Fitting an antibody to an acidic and aromatic protein surface

How does an antibody grip a surface that mixes carboxylates with aromatic rings? Acidic side chains give up their water at a cost and need polar partners in return, while rings favor close, well-shaped nonpolar contact. Our target, a DUF2158 domain-containing protein from Noviherbaspirillum, presents both, along a stretch of strands and loops and on a neighboring helix.

The target sequence is: MASVITHHSVRIVTLEPGDTVATQGLPGDIILEDIGRGWITHFIDEDGTVESYEDPFDTYNKALGSAKAAAEYQASGE

The starting antibody, a pair of heavy and light variable domains, is: VH: EVQLVESGGGLVQPGGSLRLSCAASGYTYNLLFAHWVRQAPGKGLEWVARVFFPPPGFSYNQKFKGRFTLSVDNSKNTAYLQMNSLRAEDTAVYYCARSSVRWWGQGTLVTVSS VL: DIQMTQSPSSLSASVGDRVTITCRSSQSNNYYYFYNSLHWYQQKPGKAPKLLIYTTSNLGSGVPSRFSGSGSGTDFTLTISSLQPEDFATYFCSQKYSNKSTFGQGTKVEIK

The two are predicted to dock like this:
């Protein structure tokens, strides 16, 4: 079961084993996925297309921090 | 309405350099990523590179290995494509695009000619 | 790197015709940690490309229902069920993989 937080009105979704972006993601979401060798970030655009930052972060906390920073940046840095 | 705006095109001699810029106009929030795509006159589309703004992330078509370099200025939500060692075959319209919906710029023409 | 091959490279058709364009990738787009998606774009002379179909089969915003996309693995199809005068254009497929994108060579659809 994926976990979800909201940061600057953006859902940041952490996938669990067995979850996929397709099953858990909504337009506008930032998705964190453990690929075994690190955590990658997926960005779901408003039309449902996915852009992936495929340089893995070596820890969950680094990936989450990056996702939060992206959400803040998109909102024009409140 | 959102419009991506490319700039920096022009006429340059073979071996020369140009820096292209891509920025959003009329956008109410910052872009997180953008693509550079080019089209030579009468030819098809060719993907050049993708930039992520934060954290900065750069992916390149290997065809341009070592000649084209991305950078970002996040304070301006602007991406730059530095093109070096230009050749006649680099003559093209260069588009900045978000991969979703219809957010493609109008393009900026680069002409590499003696 | 993935190569995208479209066929035909051009075709002539009449208004009302059913048109089918294919796109073949050199590798399957089902890599686990990448959401490699096949997209279709329409381009008219002097204009920037317009997204038509995203993720194989989903219509882009404002795209008429006469356009449809299908396919899986390495073989993908764009279909125009009843060609209209405004559909004479060049069509490109694209696919994302491994932080990269690749476009097909394009298919020009012309008036017969």
């Amino acid at each position: 079961m994926a976990s979800v937080i909201t940061h600057h009105s953006v859902r940041i979704v952490t996938l669990e084993p067995g979850d996929t972006v397709a099953t858990q993601g909504l337009p506008g979401d930032i998705i964190l996925e453990d690929i075994g060798r690190g955590w990658i970030t997926h960005f779901i655009d408003e039309d449902g297309t996915v852009e992936s930052y495929e340089d893995p972060f070596d820890t969950y906390n680094k990936a989450l921090g990056s996702a939060k920073a992206a959400a803040e940046y998109q909102a024009s840095g409140e | 309405e959102v419009q991506l705006v490319e700039s920096g095109g022009g006429l340059v001699q073979p071996g020369g350099s140009l820096r292209l810029s891509c920025a959003a106009s009329g956008y109410t929030y910052n872009l997180l990523f953008a693509h550079w795509v080019r089209q030579a006159p009468g030819k098809g589309l060719e993907w050049v590179a993708r930039v992520f703004f934060p954290p900065p992330g750069f992916s390149y078509n290997q065809k341009f290995k070592g000649r084209f370099t991305l950078s970002v200025d996040n304070s301006k939500n602007t991406a730059y494509l530095q093109m070096n060692s230009l050749r006649a075959e680099d003559t093209a319209v260069y588009y900045c695009a978000r991969s979703s919906v219809r957010w493609w710029g109008q393009g900026t023409l680069v002409t590499v000619s003696s | 790197d993935i190569q995208m091959t479209q066929s035909p490279s051009s075709l002539s058709a009449s208004v009302g015709d059913r048109v089918t364009i294919t796109c073949r990738s050199s590798q399957s787009n089902n890599y686990y940690y990448f959401y490699n998606s096949l997209h279709w774009y329409q381009q008219k002379p002097g204009k920037a490309p317009k997204l038509l179909i995203y993720t194989t089969s989903n219509l882009g915003s404002g795209v008429p229902s006469r356009f449809s996309g299908s396919g899986s693995g390495t073989d993908f199809t764009l279909t125009i069920s009843s060609l209209q005068p405004e559909d004479f254009a060049t069509y490109f497929c694209s696919q994302k993989y491994s932080n990269k994108s690749t476009f097909g060579q394009g298919t020009k659809v012309e008036i017969k």

All the structures and every rise or fall in binding come from computation, with no experiment to confirm them. Numbering runs sequentially along each chain and follows no antibody scheme. Antibody residues are marked heavy or light, and all others belong to the target.

At the outset, heavy CDR-H1 and CDR-H2 lie against Phe43, Tyr53 and the helix bearing Ala70, Tyr73 and Gln74. Heavy Arg50 and light Lys96 pair with Glu51, and light CDR-L3 meets Glu54. This design is our first lead, and each variant is made from the current lead and compared with it.

1. We begin with heavy N30S, in CDR-H1, and predicted affinity decreases sharply. Heavy Asn30 rests against Tyr73, hydrogen-bonds to its backbone, and shares a main-chain hydrogen bond with Gln74. Serine keeps the Tyr73 contacts but loses the Gln74 bond, while heavy Leu32 slides from Ala70 to Tyr73. The shorter side chain may let the loop settle differently on the helix.

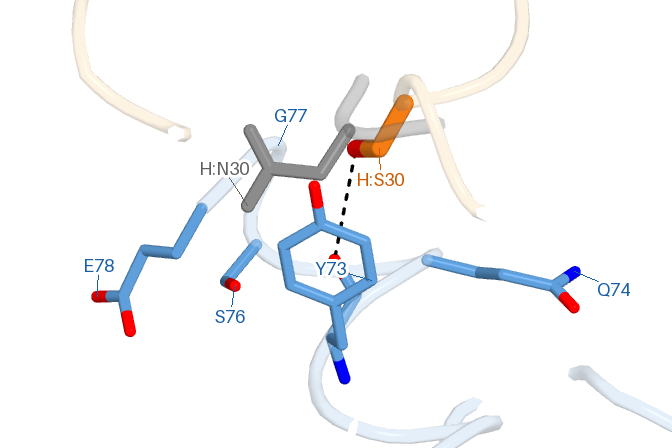
Heavy N30S beside Tyr73, Gln74 and Ser76, with the old side chain in gray, the new one in orange and target residues in blue. Here and below, any dashes link polar atoms that lie close in one sampled model; the text follows the consensus of the predictions, so the two can differ.

2. Pairing heavy F53E with light N99S greatly reduces predicted binding. In CDR-H2, heavy Phe53 lies against Tyr73, which the glutamate only grazes. In CDR-L3, light Asn99 nestles against Glu54 and hydrogen-bonds with its backbone, whereas serine bonds to the Ser52 backbone. The Gln74 main-chain bond and heavy Leu32's contact with Ala70 also go. Trading a ring for an acid looks costly on this surface, but either edit could be responsible.

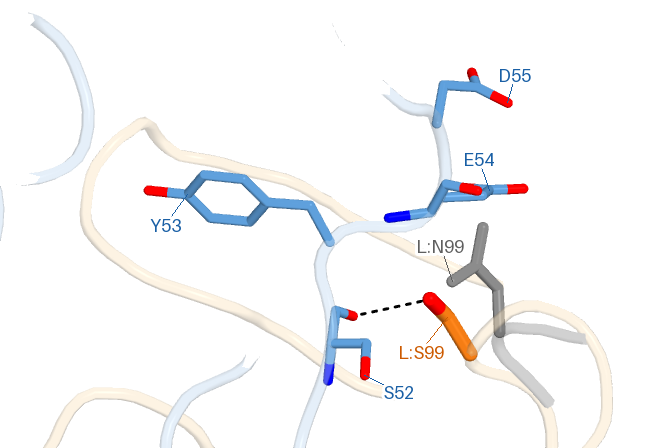
Light N99S with Ser52, Tyr53, Glu54 and Asp55.

3. With heavy F33V and light N99R, predicted binding is essentially unchanged. Valine in CDR-H1 still touches Glu51, as the phenylalanine does. Light Arg99 keeps a main-chain bond to Glu54 and forms a salt bridge with Asp55, but gives up asparagine's other Glu54 contacts. The edits may both be neutral or may offset each other, and we keep the starting design.

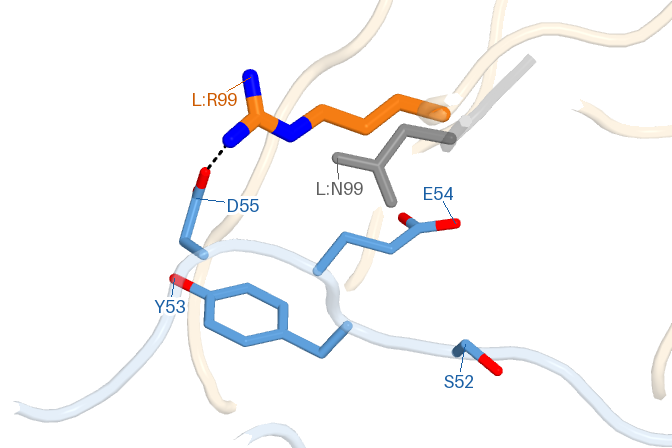
Light N99R shown near Glu54 and Asp55.

4. Predicted affinity decreases with heavy L32V. This CDR-H1 leucine spans Phe43, Ala70 and Gln74, linking strand to helix. Valine, shorter by a carbon, no longer reaches Ala70, and farther off, heavy Arg98 loses its salt bridge with Asp45. The likely lesson is that this spot needs reach as well as hydrophobicity.

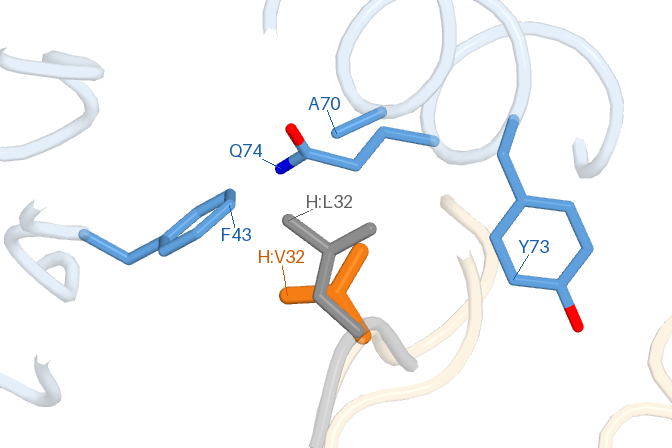
Heavy L32V among Phe43, Ala70, Tyr73 and Gln74.

5. Next come heavy G57D and light Y33K, and predicted binding is reduced. Where glycine in CDR-H2 hardly meets Tyr53, aspartate makes contact, but it also brings a negative charge close to Glu54. In CDR-L1, light Tyr33 lies against Ile35, Arg37 and Ile40, while lysine finds no stable partner. Repulsion and lost packing are both plausible causes, and this variant cannot separate them.

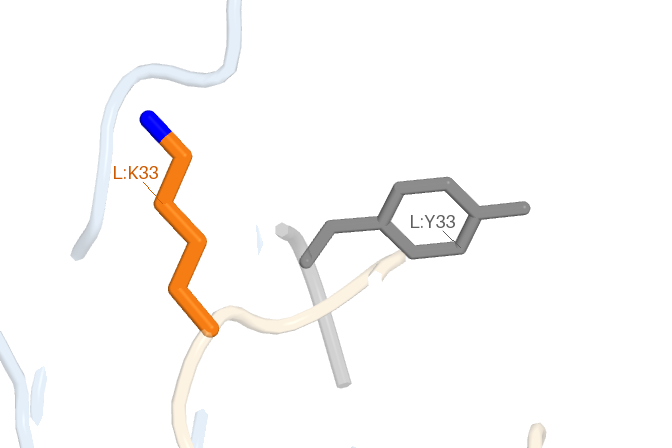
Light Y33K, with the old binder laid onto the new pose and no target residue near enough to draw.

6. Heavy Y29R, in CDR-H1, increases predicted affinity. The tyrosine touches Gln74, and arginine preserves that contact while adding a salt bridge to Glu46. Heavy Arg102 also pairs with Asp47. A long cationic side chain seems to suit this edge, offering its aliphatic stem to the helix and its charge to the acidic surroundings. This variant becomes the current lead.

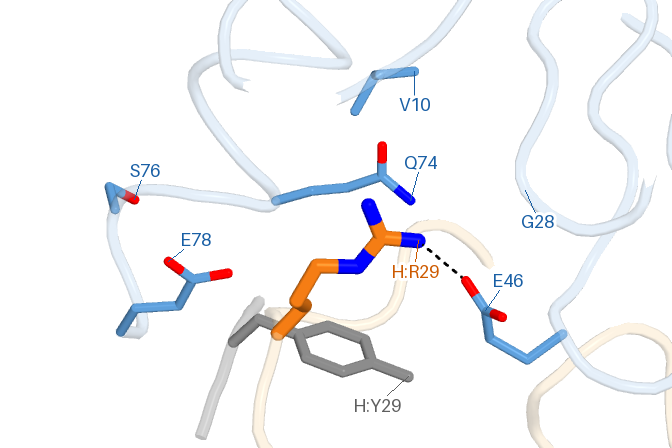
Heavy Y29R with Glu46, Gln74 and neighboring target residues.

7. With heavy N30I, predicted affinity decreases steeply. In the current lead, heavy Asn30 hydrogen-bonds to Ser76 as well as engaging Tyr73 and Gln74. Isoleucine retains only a glancing contact with Tyr73, heavy Leu32 again leaves Ala70, and heavy Asn74 in the framework loses its backbone bond to Tyr73. A branched side chain with no polar group appears to fit poorly at the end of this helix.

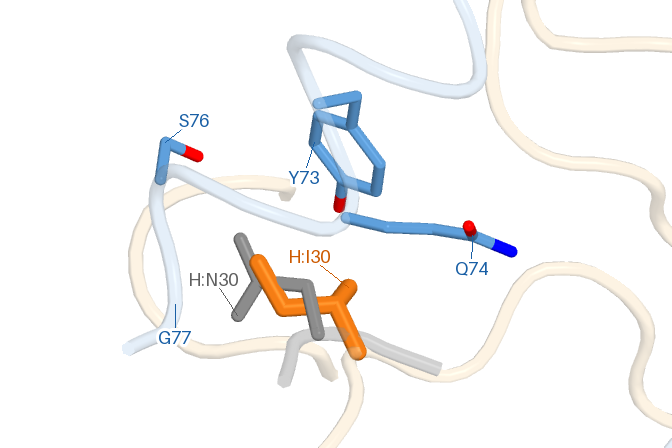
Heavy N30I beside Tyr73, Gln74, Ser76 and Gly77.

8. Combining heavy N30R with light Y31R improves predicted binding. Heavy Arg30 gives up asparagine's bond to the Tyr73 backbone, but keeps the bonds to Gln74 and Ser76 and lies along Tyr73, Ser76 and Gly77. In CDR-L1, light Tyr31 has no lasting target contact, while its replacement pairs with Glu54, though close to the like-charged Arg37. We cannot divide the credit, but heavy Arg30 does preserve the Gln74 bond that serine and isoleucine lose. Both edits enter the current lead.

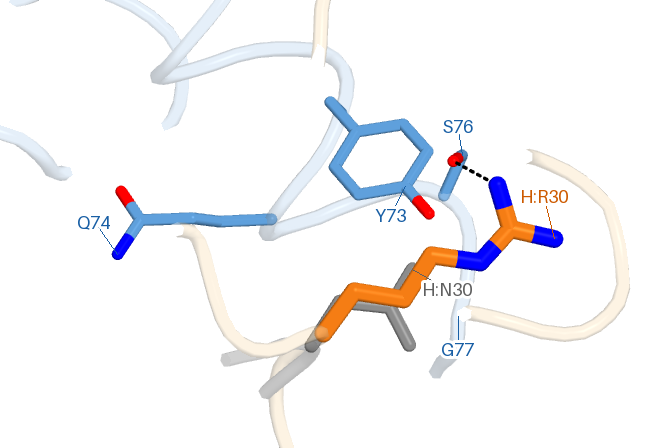
Heavy N30R next to Tyr73, Gln74, Ser76 and Gly77.

9. For heavy P55L, in CDR-H2, predicted affinity increases. In the current lead this proline merely brushes Ser66, having lost the Tyr53 contact it makes in the starting design. Leucine reaches Tyr53 again, and heavy Pro54 settles against Ala70. Better nonpolar packing probably explains the gain, which comes even though light Arg31 loses its salt bridge. We carry this edit forward.

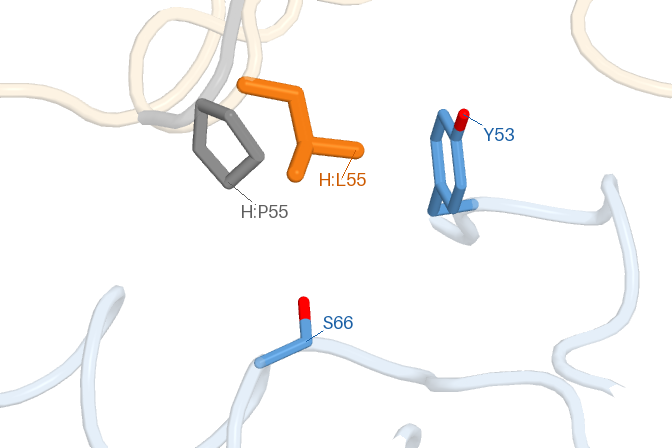
Heavy P55L with Tyr53 and Ser66.

10. Heavy R102F, in CDR-H3, reduces predicted binding. The arginine is only loosely in touch with Asp47 here, and phenylalanine makes fuller contact. But a ring offers a carboxylate no countercharge, which may be the problem. Contacts also shift elsewhere: heavy Arg98 pairs with Asp45, while backbone bonds from heavy Asn74 to Tyr73 and from light Asn99 to Glu54 disappear.

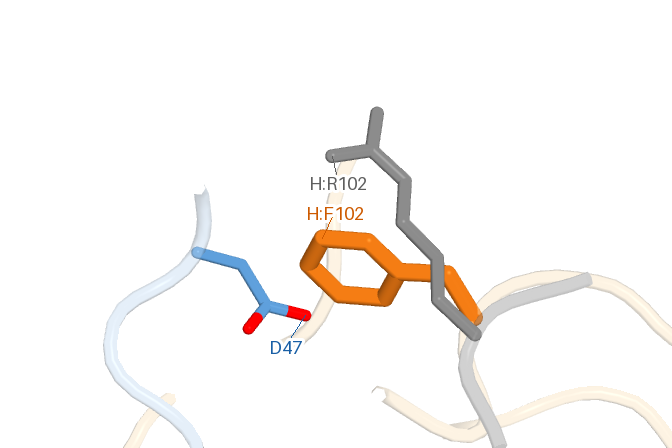
Heavy R102F beside Asp47.

11. Predicted affinity decreases when heavy S99P is combined with light N99D. The CDR-H3 serine only skims Asp45 and Thr49, and proline has no steady contact. Light Asn99, by now bonded to both Glu54 and Asp55, becomes an aspartate that engages neither and just grazes Ser52. Placing an acid beside these acids is a reasonable suspect, although proline could also disturb its own loop.

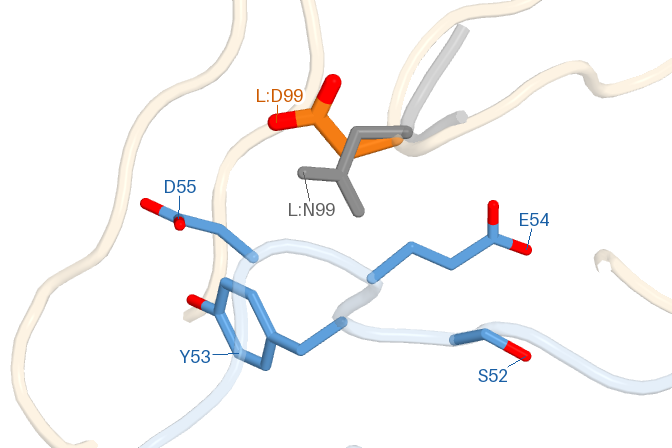
Light N99D with Ser52, Tyr53, Glu54 and Asp55.

12. Light Y54T, a framework edit, leaves predicted binding about the same. The tyrosine covers Asp47, Gly48 and Thr49 and hydrogen-bonds to the Asp47 backbone, whereas threonine scarcely reaches Thr49. A new salt bridge between heavy Arg102 and Asp45 may compensate, or the ring may contribute less than its contacts suggest. The current lead keeps its tyrosine.

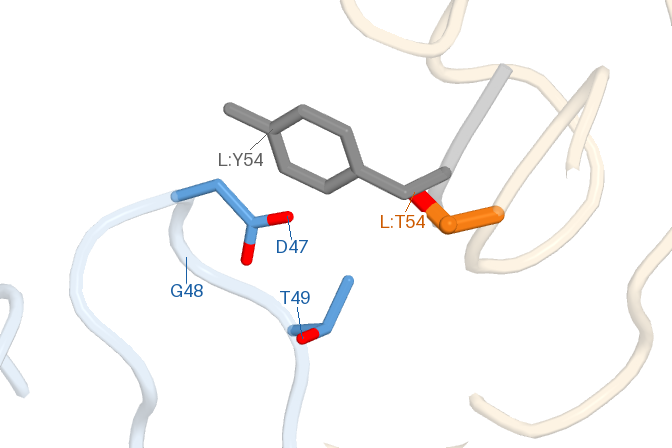
Light Y54T near Asp47, Gly48 and Thr49.

13. Now we take light N99S alone, and predicted binding is reduced. Serine hydrogen-bonds to Glu54, but loses asparagine's backbone bonds and packing there, along with the bond to Asp55. Its neighbor, light Ser98, also loses a backbone bond to Glu54. A small hydroxyl apparently cannot replace the amide in holding this loop against the target.

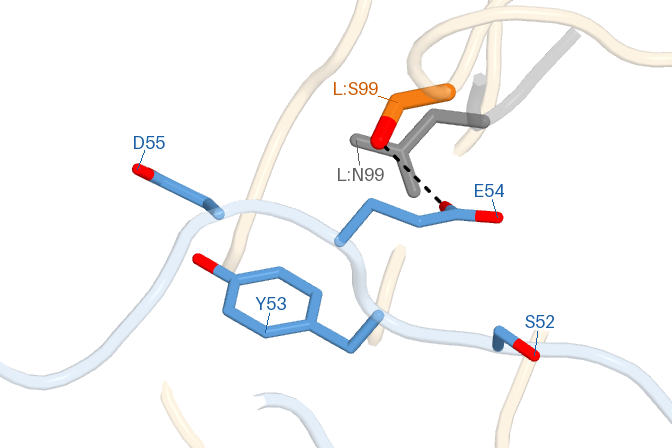
Light N99S shown with Glu54, Asp55 and the residues preceding them.

14. Heavy P54L, in CDR-H2, decreases predicted affinity. Proline fits against both Ala70 and Tyr73, while leucine keeps only Tyr73. New contacts appear nearby, including heavy Leu55 with Phe43, but light Ser98 and light Asn99 lose bonds to Glu54 and Asp55, respectively. The compact, rigid proline probably suits the helix face better and may help set the shape of the loop.

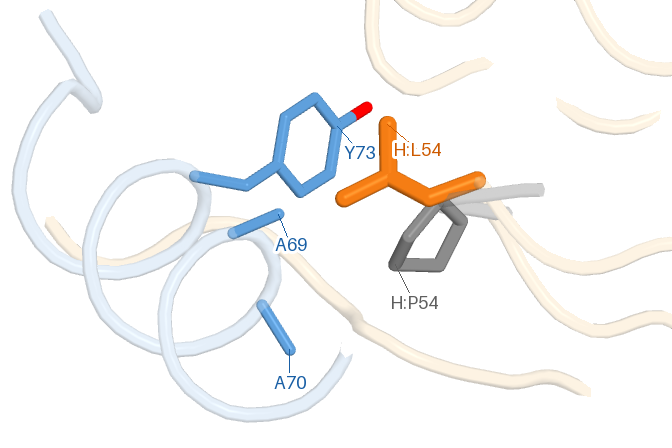
Heavy P54L beside Ala69, Ala70 and Tyr73.

15. On its own, light N99R reduces predicted binding. Arginine touches Glu54 and forms a salt bridge with Asp55, yet the backbone bonds to Glu54 from both this position and light Ser98 are lost. Precise hydrogen bonding seems to matter more here than opposite charge. The neutral result in variant 3 involves a different lead and an accompanying edit, and there a backbone bond to Glu54 survives.

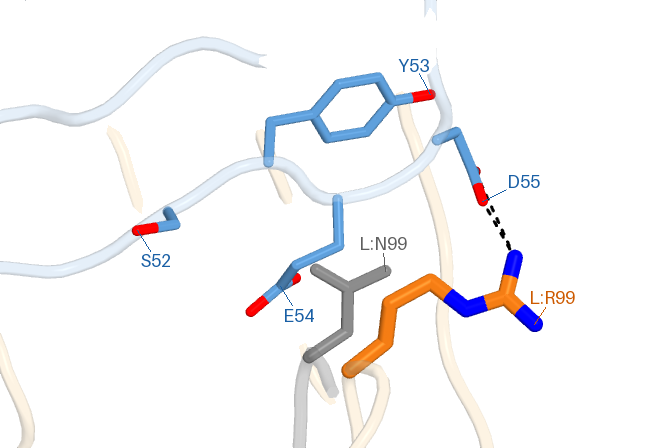
Light N99R with Ser52, Tyr53, Glu54 and Asp55.

16. With heavy S99M, predicted binding is effectively unchanged. Serine's contacts with Asp45 and Thr49 are marginal, and methionine establishes no steady contact of its own. This CDR-H3 position seems to contribute little directly, so the current lead stays.

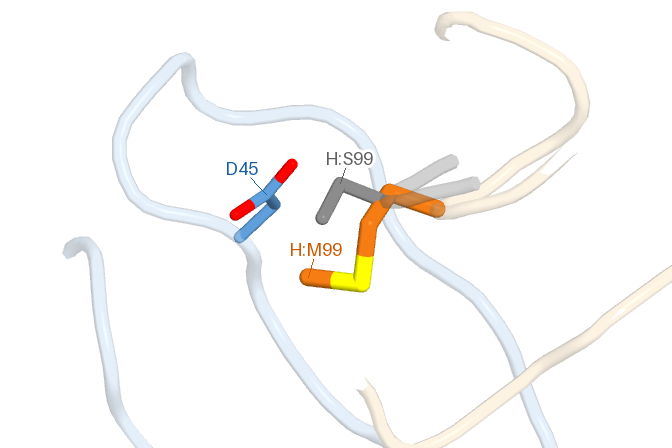
Heavy S99M near Asp45.

The best design overall is variant 9, which carries heavy Y29R, N30R and P55L together with light Y31R. Its predicted binding is greatly improved over the start, and its interface is modelled with confidence.

Its sequence is: VH: EVQLVESGGGLVQPGGSLRLSCAASGYTRRLLFAHWVRQAPGKGLEWVARVFFPLPGFSYNQKFKGRFTLSVDNSKNTAYLQMNSLRAEDTAVYYCARSSVRWWGQGTLVTVSS VL: DIQMTQSPSSLSASVGDRVTITCRSSQSNNRYYFYNSLHWYQQKPGKAPKLLIYTTSNLGSGVPSRFSGSGSGTDFTLTISSLQPEDFATYFCSQKYSNKSTFGQGTKVEIK

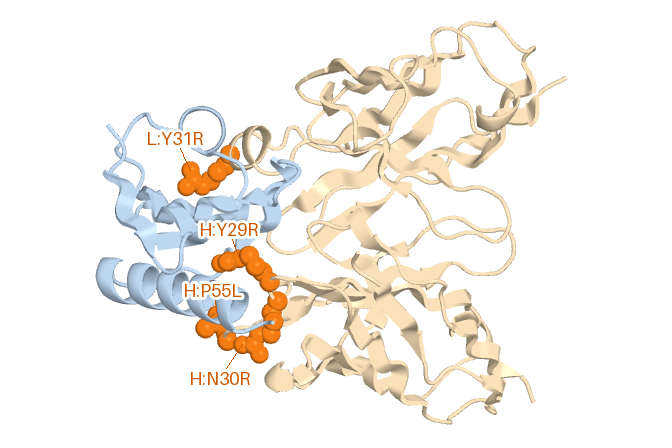
The whole final complex, with the target in pale blue, the binder in pale orange and the side chains that differ from the start as orange spheres.

So what does this target want? The predictions favor, above all, a close fit to the helix at Ala70, Tyr73 and Gln74. Heavy position 30 does best with a polar side chain, asparagine or arginine, that preserves the main-chain bond to Gln74. Arginine is favored at heavy position 29, although in the final model it meets Gln74, Ala75 and the His8 backbone, so the Glu46 salt bridge may not be the whole explanation. The nonpolar patch favors leucine at heavy position 32, proline at heavy 54 and leucine at heavy 55, with heavy Phe52 and heavy Phe53 lying against the target's rings.

On the acidic stretch, heavy His35, heavy Arg50 and light Lys96 surround Glu51, though no variant tests them. Light position 99 favors asparagine for its bonds to Glu54 and Asp55, and heavy position 102 favors arginine over phenylalanine. Light position 54 and heavy position 99 show some tolerance, and the value of light Arg31 remains unresolved.

The predictions argue against serine or isoleucine at heavy position 30, against losing contact with Ala70, and against trading the backbone bonds at Glu54 for a salt bridge. They also suggest avoiding new acidic side chains, since every variant that adds one has reduced predicted binding, though always alongside another edit.